Nanobody variants against a Helicobacter DUF4333 protein

The site on this DUF4333 domain-containing protein from Helicobacter poses a mixed chemical problem. Aliphatic and aromatic side chains from helix, strand and loop lie among acidic groups and exposed backbone, so a binder has to cover greasy surface while accommodating polar atoms that would otherwise be in water.

Target sequence: MKKLGAFVMSVVVTGMLSGCFDSTPSCDNKVITQHLNDVLTELYKNVATFSLSEYKTERVDDNAKKVTCQAKISVTAFGQTNTDILRYTAQNTGKDIEVEILDD

Starting nanobody: QVQLQESGGGLVQPGGSLRLSCAASGFFDDLPEQNWVRQAPEKGLEWVSAISKPKGLTYYKDSVKGRFTVSRDNAKNTLYLQMNSLKPEDAAQYYCAKGSDDSPGEFDYRGQGTQVTVSS

All structures here are computed, and every verdict on binding comes from a prediction about the interface, with nothing measured. Numbering is sequential along each chain, without an antibody scheme.

At the start, the binder's CDR2 lies along the target's strands, its CDR1 meets target Leu43, Tyr44 and Val47, and its CDR3 reaches target Asn46. Each trial alters the incumbent, meaning the best design so far, and its changes are carried forward only if the variant displaces it.

1. D30S shortens a CDR1 aspartate that grazes target Met1 through Leu4, and P104A replaces a CDR3 proline resting on target Asn46. Predicted affinity is about the same, and the incumbent stays. Neither new residue holds a steady contact, but binder Asp101 gains a backbone hydrogen bond to Asn46, which may offset the lost packing.

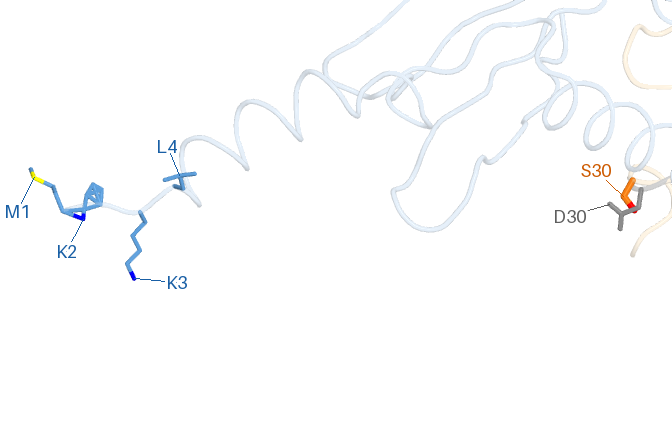
D30S beside target Met1 through Leu4, with the old side chain gray, the new one orange and target residues blue. Here and below, any dashes link polar atoms that lie close in one sampled model; the description keeps to bonds found in a majority of the models.

2. D30M changes the same peripheral aspartate, while P32Y replaces the CDR1 proline seated against target Leu43, Tyr44 and Val47. The pair lowers predicted affinity. No reliable pose emerges, so there are no new contacts to read. Tyrosine may be too bulky for the proline's seat, though the methionine could also be responsible.

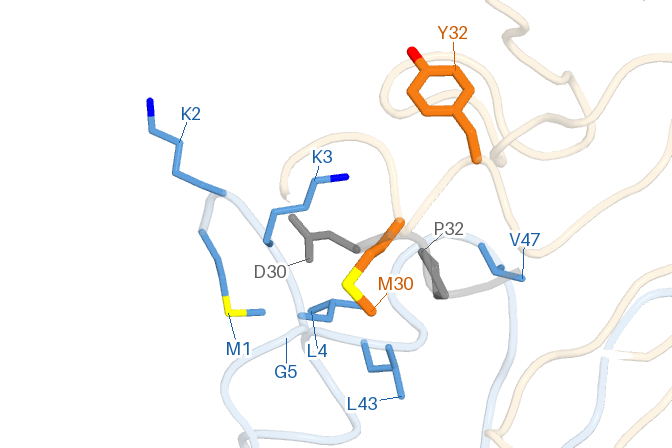
D30M and P32Y with the target's N-terminal residues, Leu43 and Val47.

3. K53R exchanges a CDR2 lysine that lies against target Leu4 and hydrogen-bonds through its backbone to target Tyr44. Predicted affinity is higher, and this variant becomes the incumbent. Arg53 keeps the backbone bond without the Leu4 contact. Target Asp104 gains a hydrogen bond from the backbone of binder Gly56 and loses its salt bridge with binder Lys55. Since the charge is conserved, the benefit may come from a small resettling of the loop.

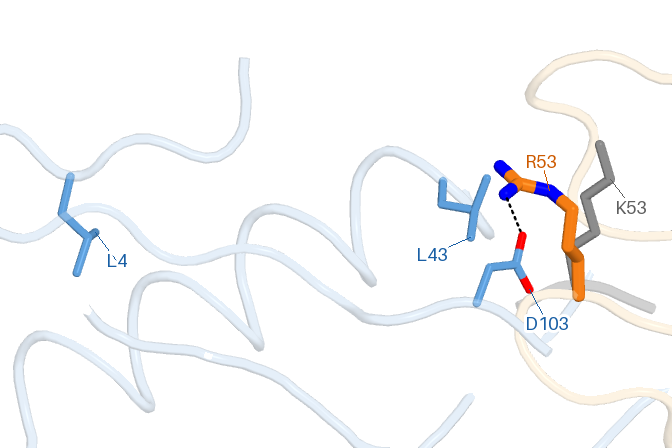
K53R with target Leu4, Leu43 and Asp103.

4. E33G removes a CDR1 glutamate that brushes target Val47, and L57K replaces the CDR2 leucine lying across target Val75, Asn82 and Asp84. Predicted affinity is far lower, and the complex cannot be modelled with confidence. Putting a charge against Val75 is a plausible cost, although glycine may also loosen CDR1.

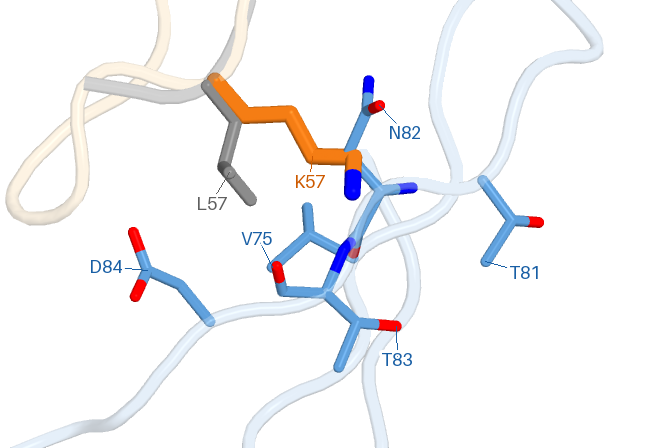
L57K laid onto the earlier design's pose, near target Val75, Asn82 and Asp84.

5. D29S and E33T neutralize two CDR1 acids: Asp29, which has no steady partner, and Glu33, at the edge of target Val47. The result is a far higher predicted affinity, and both changes join Arg53 in the incumbent. Ser29 remains free, while Thr33 now packs against Val47. A short, branched side chain probably suits that valine, and shedding negative charge may help against an acidic target. The two contributions cannot be separated.

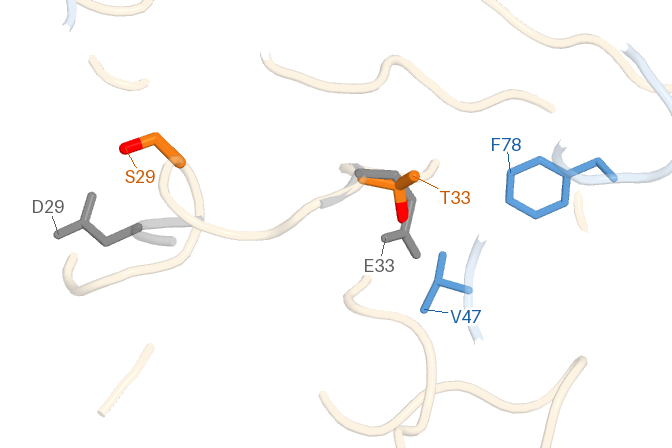
E33T and D29S near target Val47 and Phe78, with the old binder laid onto the new pose.

6. P54R and K55F alter adjacent CDR2 residues. In the incumbent, Pro54 sits against target Leu86, Ile101 and Asp103. Lys55 runs along target Asp84, Ile85 and Leu86, hydrogen-bonds to the Ile85 backbone and again pairs with target Asp104. Predicted affinity drops sharply, with no dependable pose. Arginine may fit poorly in the proline's largely nonpolar niche, but the lysine's polar group is removed at the same time.

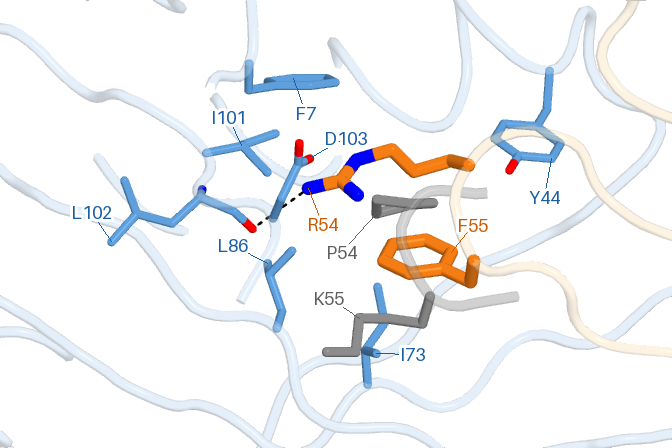
P54R and K55F among target Phe7, Tyr44, Ile73, Leu86, Ile101 and Asp103.

7. R53F replaces the arginine whose backbone bonds to target Tyr44, and L57D replaces the leucine over target Val75, Asn82 and Asp84. This variant has far lower predicted affinity, and its placement is uncertain. A carboxylate at binder position 57 would be expected to repel Asp84 and cover Val75 poorly, though the phenylalanine's share is unknown.

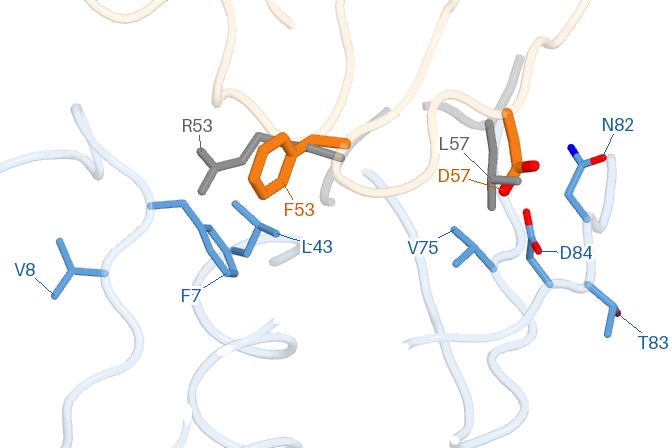
R53F and L57D with target Phe7, Leu43, Val75, Asn82 and Asp84.

8. K55L removes the lysine that follows target Asp84 through Leu86 and pairs with target Asp104, while L57E changes the leucine on target Val75, Asn82 and Asp84. Predicted affinity is far lower. Leu55 still touches Asp84 and Leu86, but Glu57 leaves Val75 and brings its charge close to Asp84. Binder Pro54 also loses Leu86, and binder Tyr59 loses its hydrogen bond to the Val75 backbone. Repulsion probably disturbs the loop, outweighing a new contact between binder Thr33 and target Phe78.

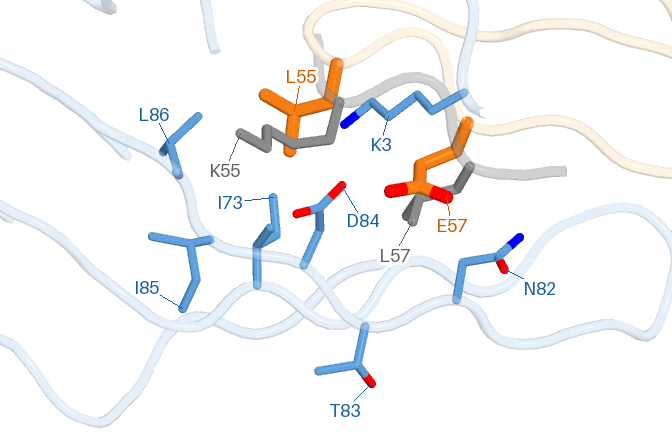
K55L and L57E beside target Ile73 and Asn82 through Leu86.

9. P32I changes the proline on target Leu43, Tyr44 and Val47, and R53N shortens the arginine bonded through its backbone to Tyr44. Together they greatly lower predicted affinity. Ile32 retains only Val47, while Asn53 keeps the backbone bond and touches target Leu4. Binder Pro54 comes off target Leu86 and Ile101, and binder Lys55 stops packing against target Ile85. The ring of Pro32 may help seat both loops, but neither change is tested alone.

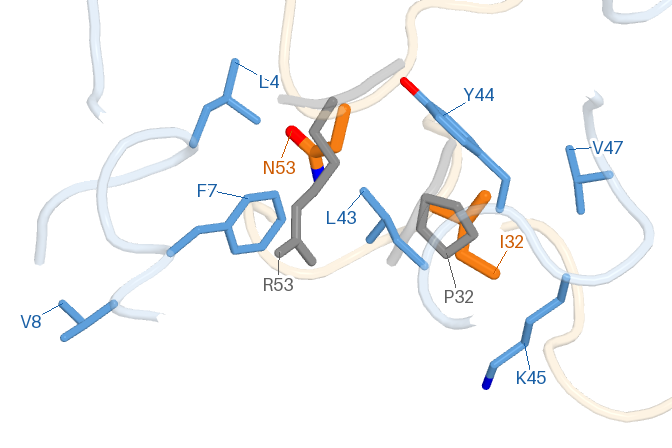
P32I and R53N with target Leu4, Phe7, Leu43, Tyr44 and Val47.

10. R53G strips the side chain from the residue bonded to target Tyr44, and D102R reverses a CDR3 charge that has no steady partner. Predicted affinity comes out far lower. Without a trustworthy pose, contacts cannot explain the loss, although glycine might make CDR2 too flexible.

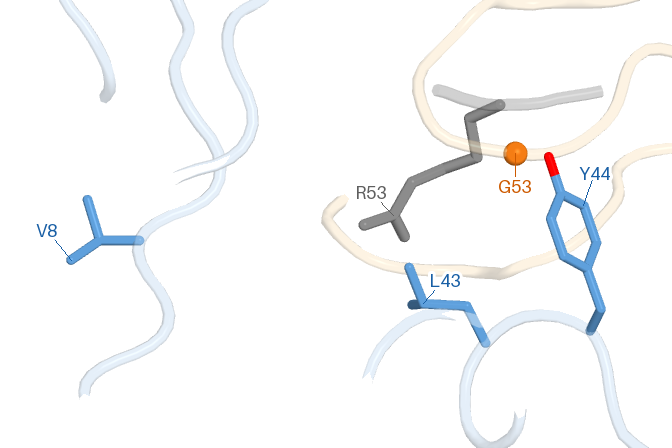
R53G near target Val8, Leu43 and Tyr44.

11. P54S replaces the proline against target Leu86, Ile101 and Asp103. Y59F takes the hydroxyl from a CDR2 tyrosine that hydrogen-bonds to the backbone of target Val75 and lies against target Ala77, Phe78, Gln80 and Asn82. A large fall in predicted affinity follows, and no convincing complex forms. The variant gives up a rigid nonpolar ring and a hydrogen-bond donor, and either could matter.

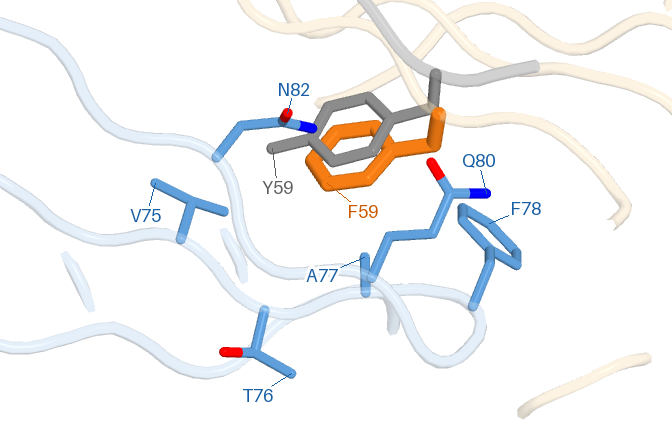
Y59F with target Val75, Ala77, Phe78, Gln80 and Asn82.

12. K55N shortens the lysine that spans target Asp84 through Leu86 and reaches target Asp104, and G105T adds a side chain at a CDR3 position with no steady contact. Predicted affinity is lower. Asn55 hydrogen-bonds to target Asp84, the Ile85 backbone and, through its own backbone, target Asp103, while Thr105 finds no partner. These bonds apparently do not repay the lost salt bridge and packing against Ile85 and Leu86.

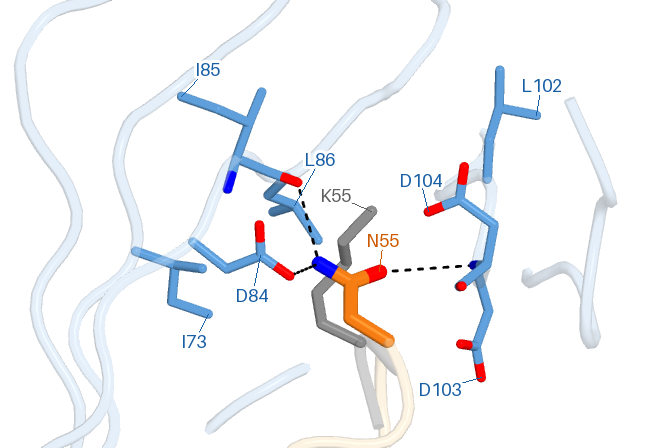
K55N beside target Asp84, Ile85, Leu86, Asp103 and Asp104.

13. G105Y puts an aromatic ring in place of that same unengaged CDR3 glycine. Predicted affinity is essentially unchanged, so the incumbent keeps glycine. Tyr105 does reach target Phe78, but binder Trp47, Ala50 and Tyr59 already contact that ring, and further cover may add little.

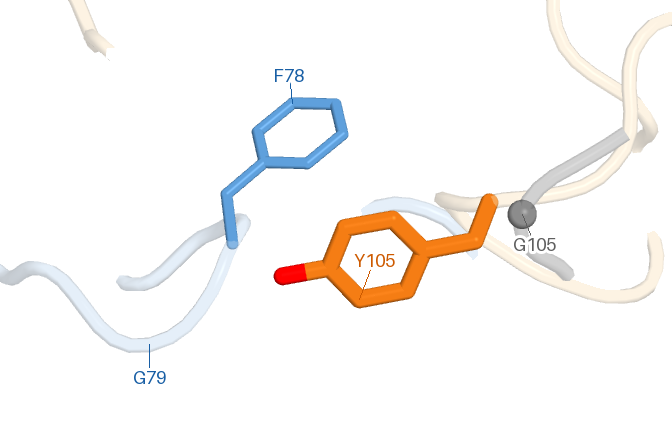
G105Y with target Phe78 and Gly79.

14. K55N now comes alone, replacing the lysine along target Asp84 through Leu86 that pairs with target Asp104. By itself it lowers predicted affinity. Asn55 bonds to Asp84 and the Ile85 backbone but lacks the Leu86 contact and the salt bridge. Elsewhere, binder Thr33 gains target Phe78 and binder Asp101 loses its bond to target Asn46. Part of lysine's value probably lies in its hydrocarbon stem, which a short amide cannot supply.

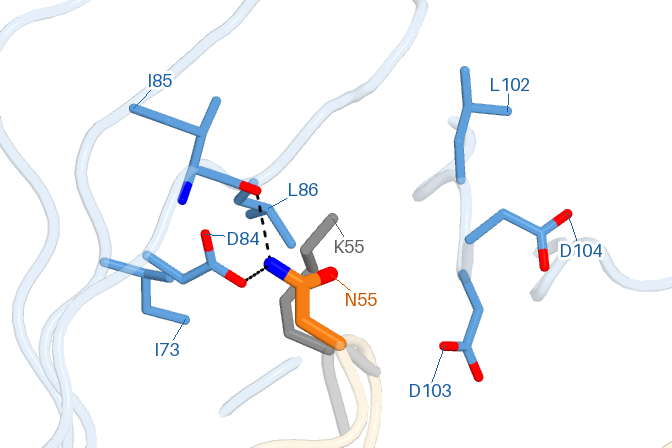
K55N with target Ile73, Asp84 through Leu86, and Asp104.

15. N35S trims a CDR1 residue that just reaches target Phe78, and Y59F removes the hydroxyl directed at the backbone of target Val75. The variant's predicted affinity is lower. Ser35 still only skims Phe78, and Phe59 keeps the tyrosine's packing partners while resting against Val75. The missing hydrogen bond is the clearest difference and the likeliest cause, though an effect of Ser35 is not excluded.

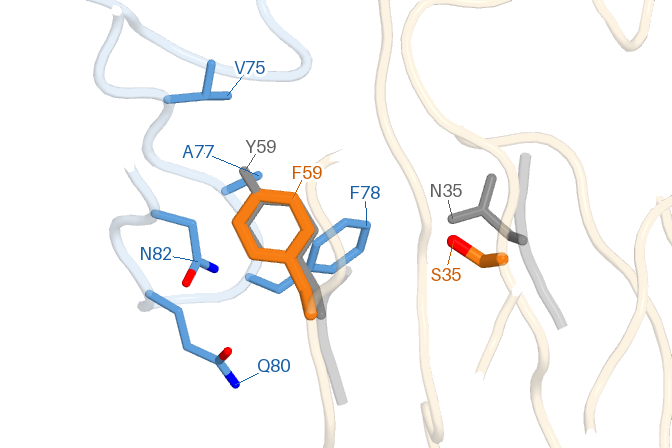
Y59F and N35S near target Val75, Ala77, Phe78, Gln80 and Asn82.

16. P54L replaces the proline on target Leu86, Ile101 and Asp103, and P104Y replaces the CDR3 proline now only grazing target Asn46. Predicted affinity falls. Leu54 touches target Phe7, Leu43, Leu86 and Asp103, while Tyr104 meets target Val47 and bonds to the backbone of target Phe78. However, binder Arg53 loses its bond to target Tyr44, and binder Lys55 its packing against target Ile85. The new contacts seem to come at the expense of CDR2's fit.

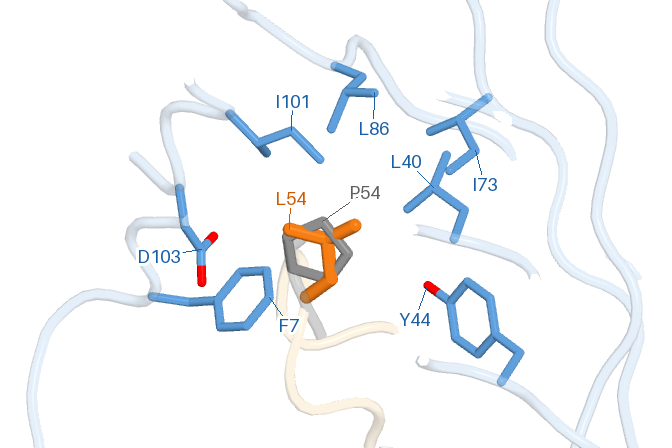
P54L among target Phe7, Leu40, Tyr44, Leu86, Ile101 and Asp103.

17. P54Y alone changes the proline lodged against target Leu86, Ile101 and Asp103. Predicted affinity is far lower. Tyr54 contacts target Phe7, Tyr44, Leu86 and Ile101, but binder Pro32 loses target Leu43 and Tyr44, and the backbone bond from binder Arg53 to Tyr44 disappears. The large ring appears to wedge the binder off the helix, consistent with a niche suited to compact, rigid proline.

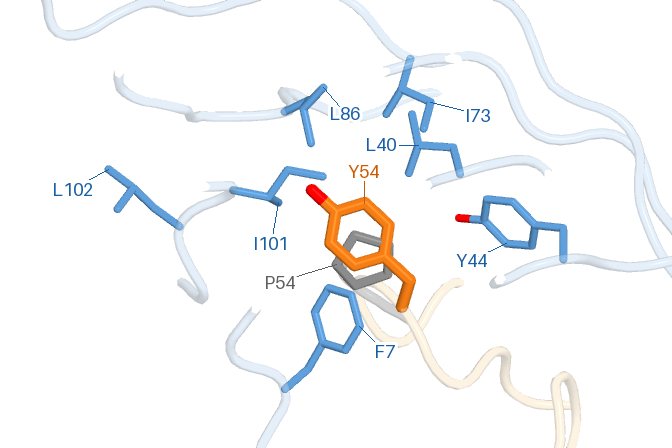
P54Y among target Phe7, Leu40, Tyr44, Ile73, Leu86 and Ile101.

18. K55V replaces the lysine that lies along target Asp84 through Leu86 and pairs with target Asp104, and L57M replaces the leucine on target Val75, Asn82 and Asp84. Predicted affinity is higher, and both changes enter the incumbent. Val55 keeps Asp84 and Leu86 without the salt bridge or the bond to Ile85. Met57 holds the leucine's partners and adds target Ile73 and Thr83. Its flexible chain probably covers the strands more fully, though the credit belongs to the pair.

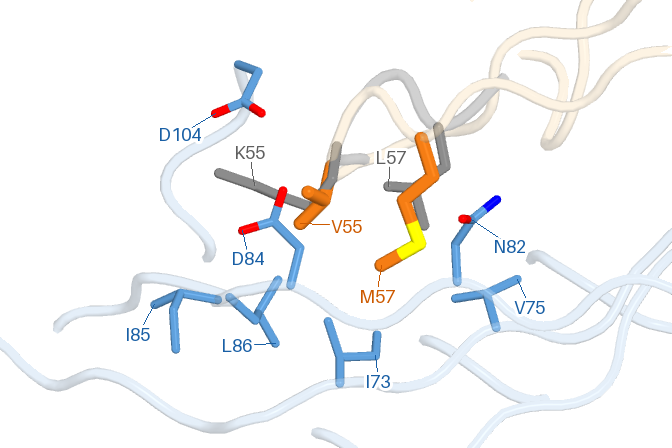
K55V and L57M with target Ile73, Val75, Asn82, Asp84, Leu86 and Asp104.

19. R53W replaces an arginine that, in this incumbent, lies against target Phe7, bonds to the backbone of target Gly5 and pairs with target Asp103, besides its backbone bond to target Tyr44. D102S changes an unengaged CDR3 aspartate. Predicted affinity holds roughly level, and the incumbent stays. Trp53 keeps the Tyr44 bond, packs against target Leu43 and Asp103 and hydrogen-bonds to the latter, while Ser102 brushes target Asn46. One set of side-chain contacts seems to substitute for another.

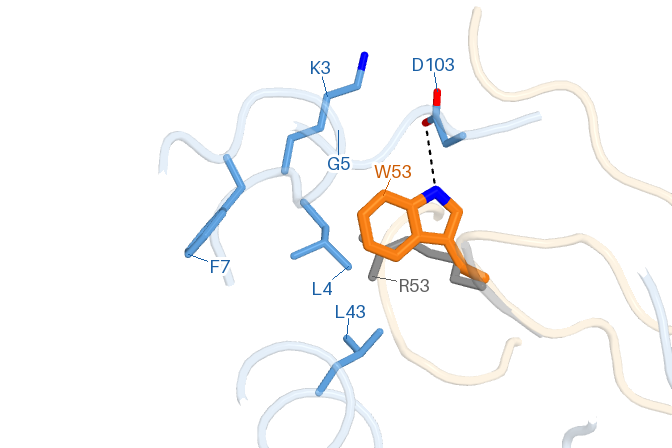
R53W near target Gly5, Phe7, Leu43 and Asp103.

The best design overall is that of trial 18, carrying D29S, E33T, K53R, K55V and L57M. Its predicted affinity is far higher than the starting nanobody's, and its interface is modelled with confidence.

Final sequence: QVQLQESGGGLVQPGGSLRLSCAASGFFSDLPTQNWVRQAPEKGLEWVSAISRPVGMTYYKDSVKGRFTVSRDNAKNTLYLQMNSLKPEDAAQYYCAKGSDDSPGEFDYRGQGTQVTVSS

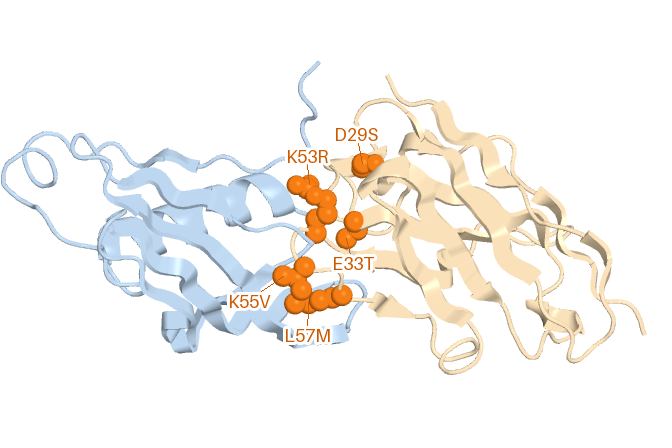
The whole final complex, with the target pale blue, the binder pale orange and side chains that differ from the start as orange spheres.

The predictions favor a binder whose CDR2 carries most of the interface. They favor proline at binder position 54, against target Leu40, Leu86 and Ile101, and tyrosine at 59, with its hydroxyl on the backbone of target Val75. Binder position 57 suits a flexible nonpolar chain and 55 a side chain with hydrocarbon to lay on target Leu86, with Met57 and Val55 the best pairing tried. At 53, arginine is preferred to lysine, and tryptophan appears tolerated. Backbone hydrogen bonds from binder residues 53, 56, 58 and 60 reach target Tyr44, Asp104, Asn82 and Gln80, respectively, so the loop's shape is probably worth preserving.

Around this core, the favored design keeps binder Pro32 on the target helix and binder Trp47 and Ala50 on target Phe78, and has small neutral residues at 29 and 33, with threonine against target Val47. The predictions argue against bulk at binder position 54 and asparagine at 55. From paired changes only, they also argue against charge at 57, glycine at 53, replacing Pro32 and removing the Tyr59 hydroxyl. Added CDR3 contacts bring no evident gain in predicted affinity, and new contacts in general seem useful only when CDR1 and CDR2 stay seated.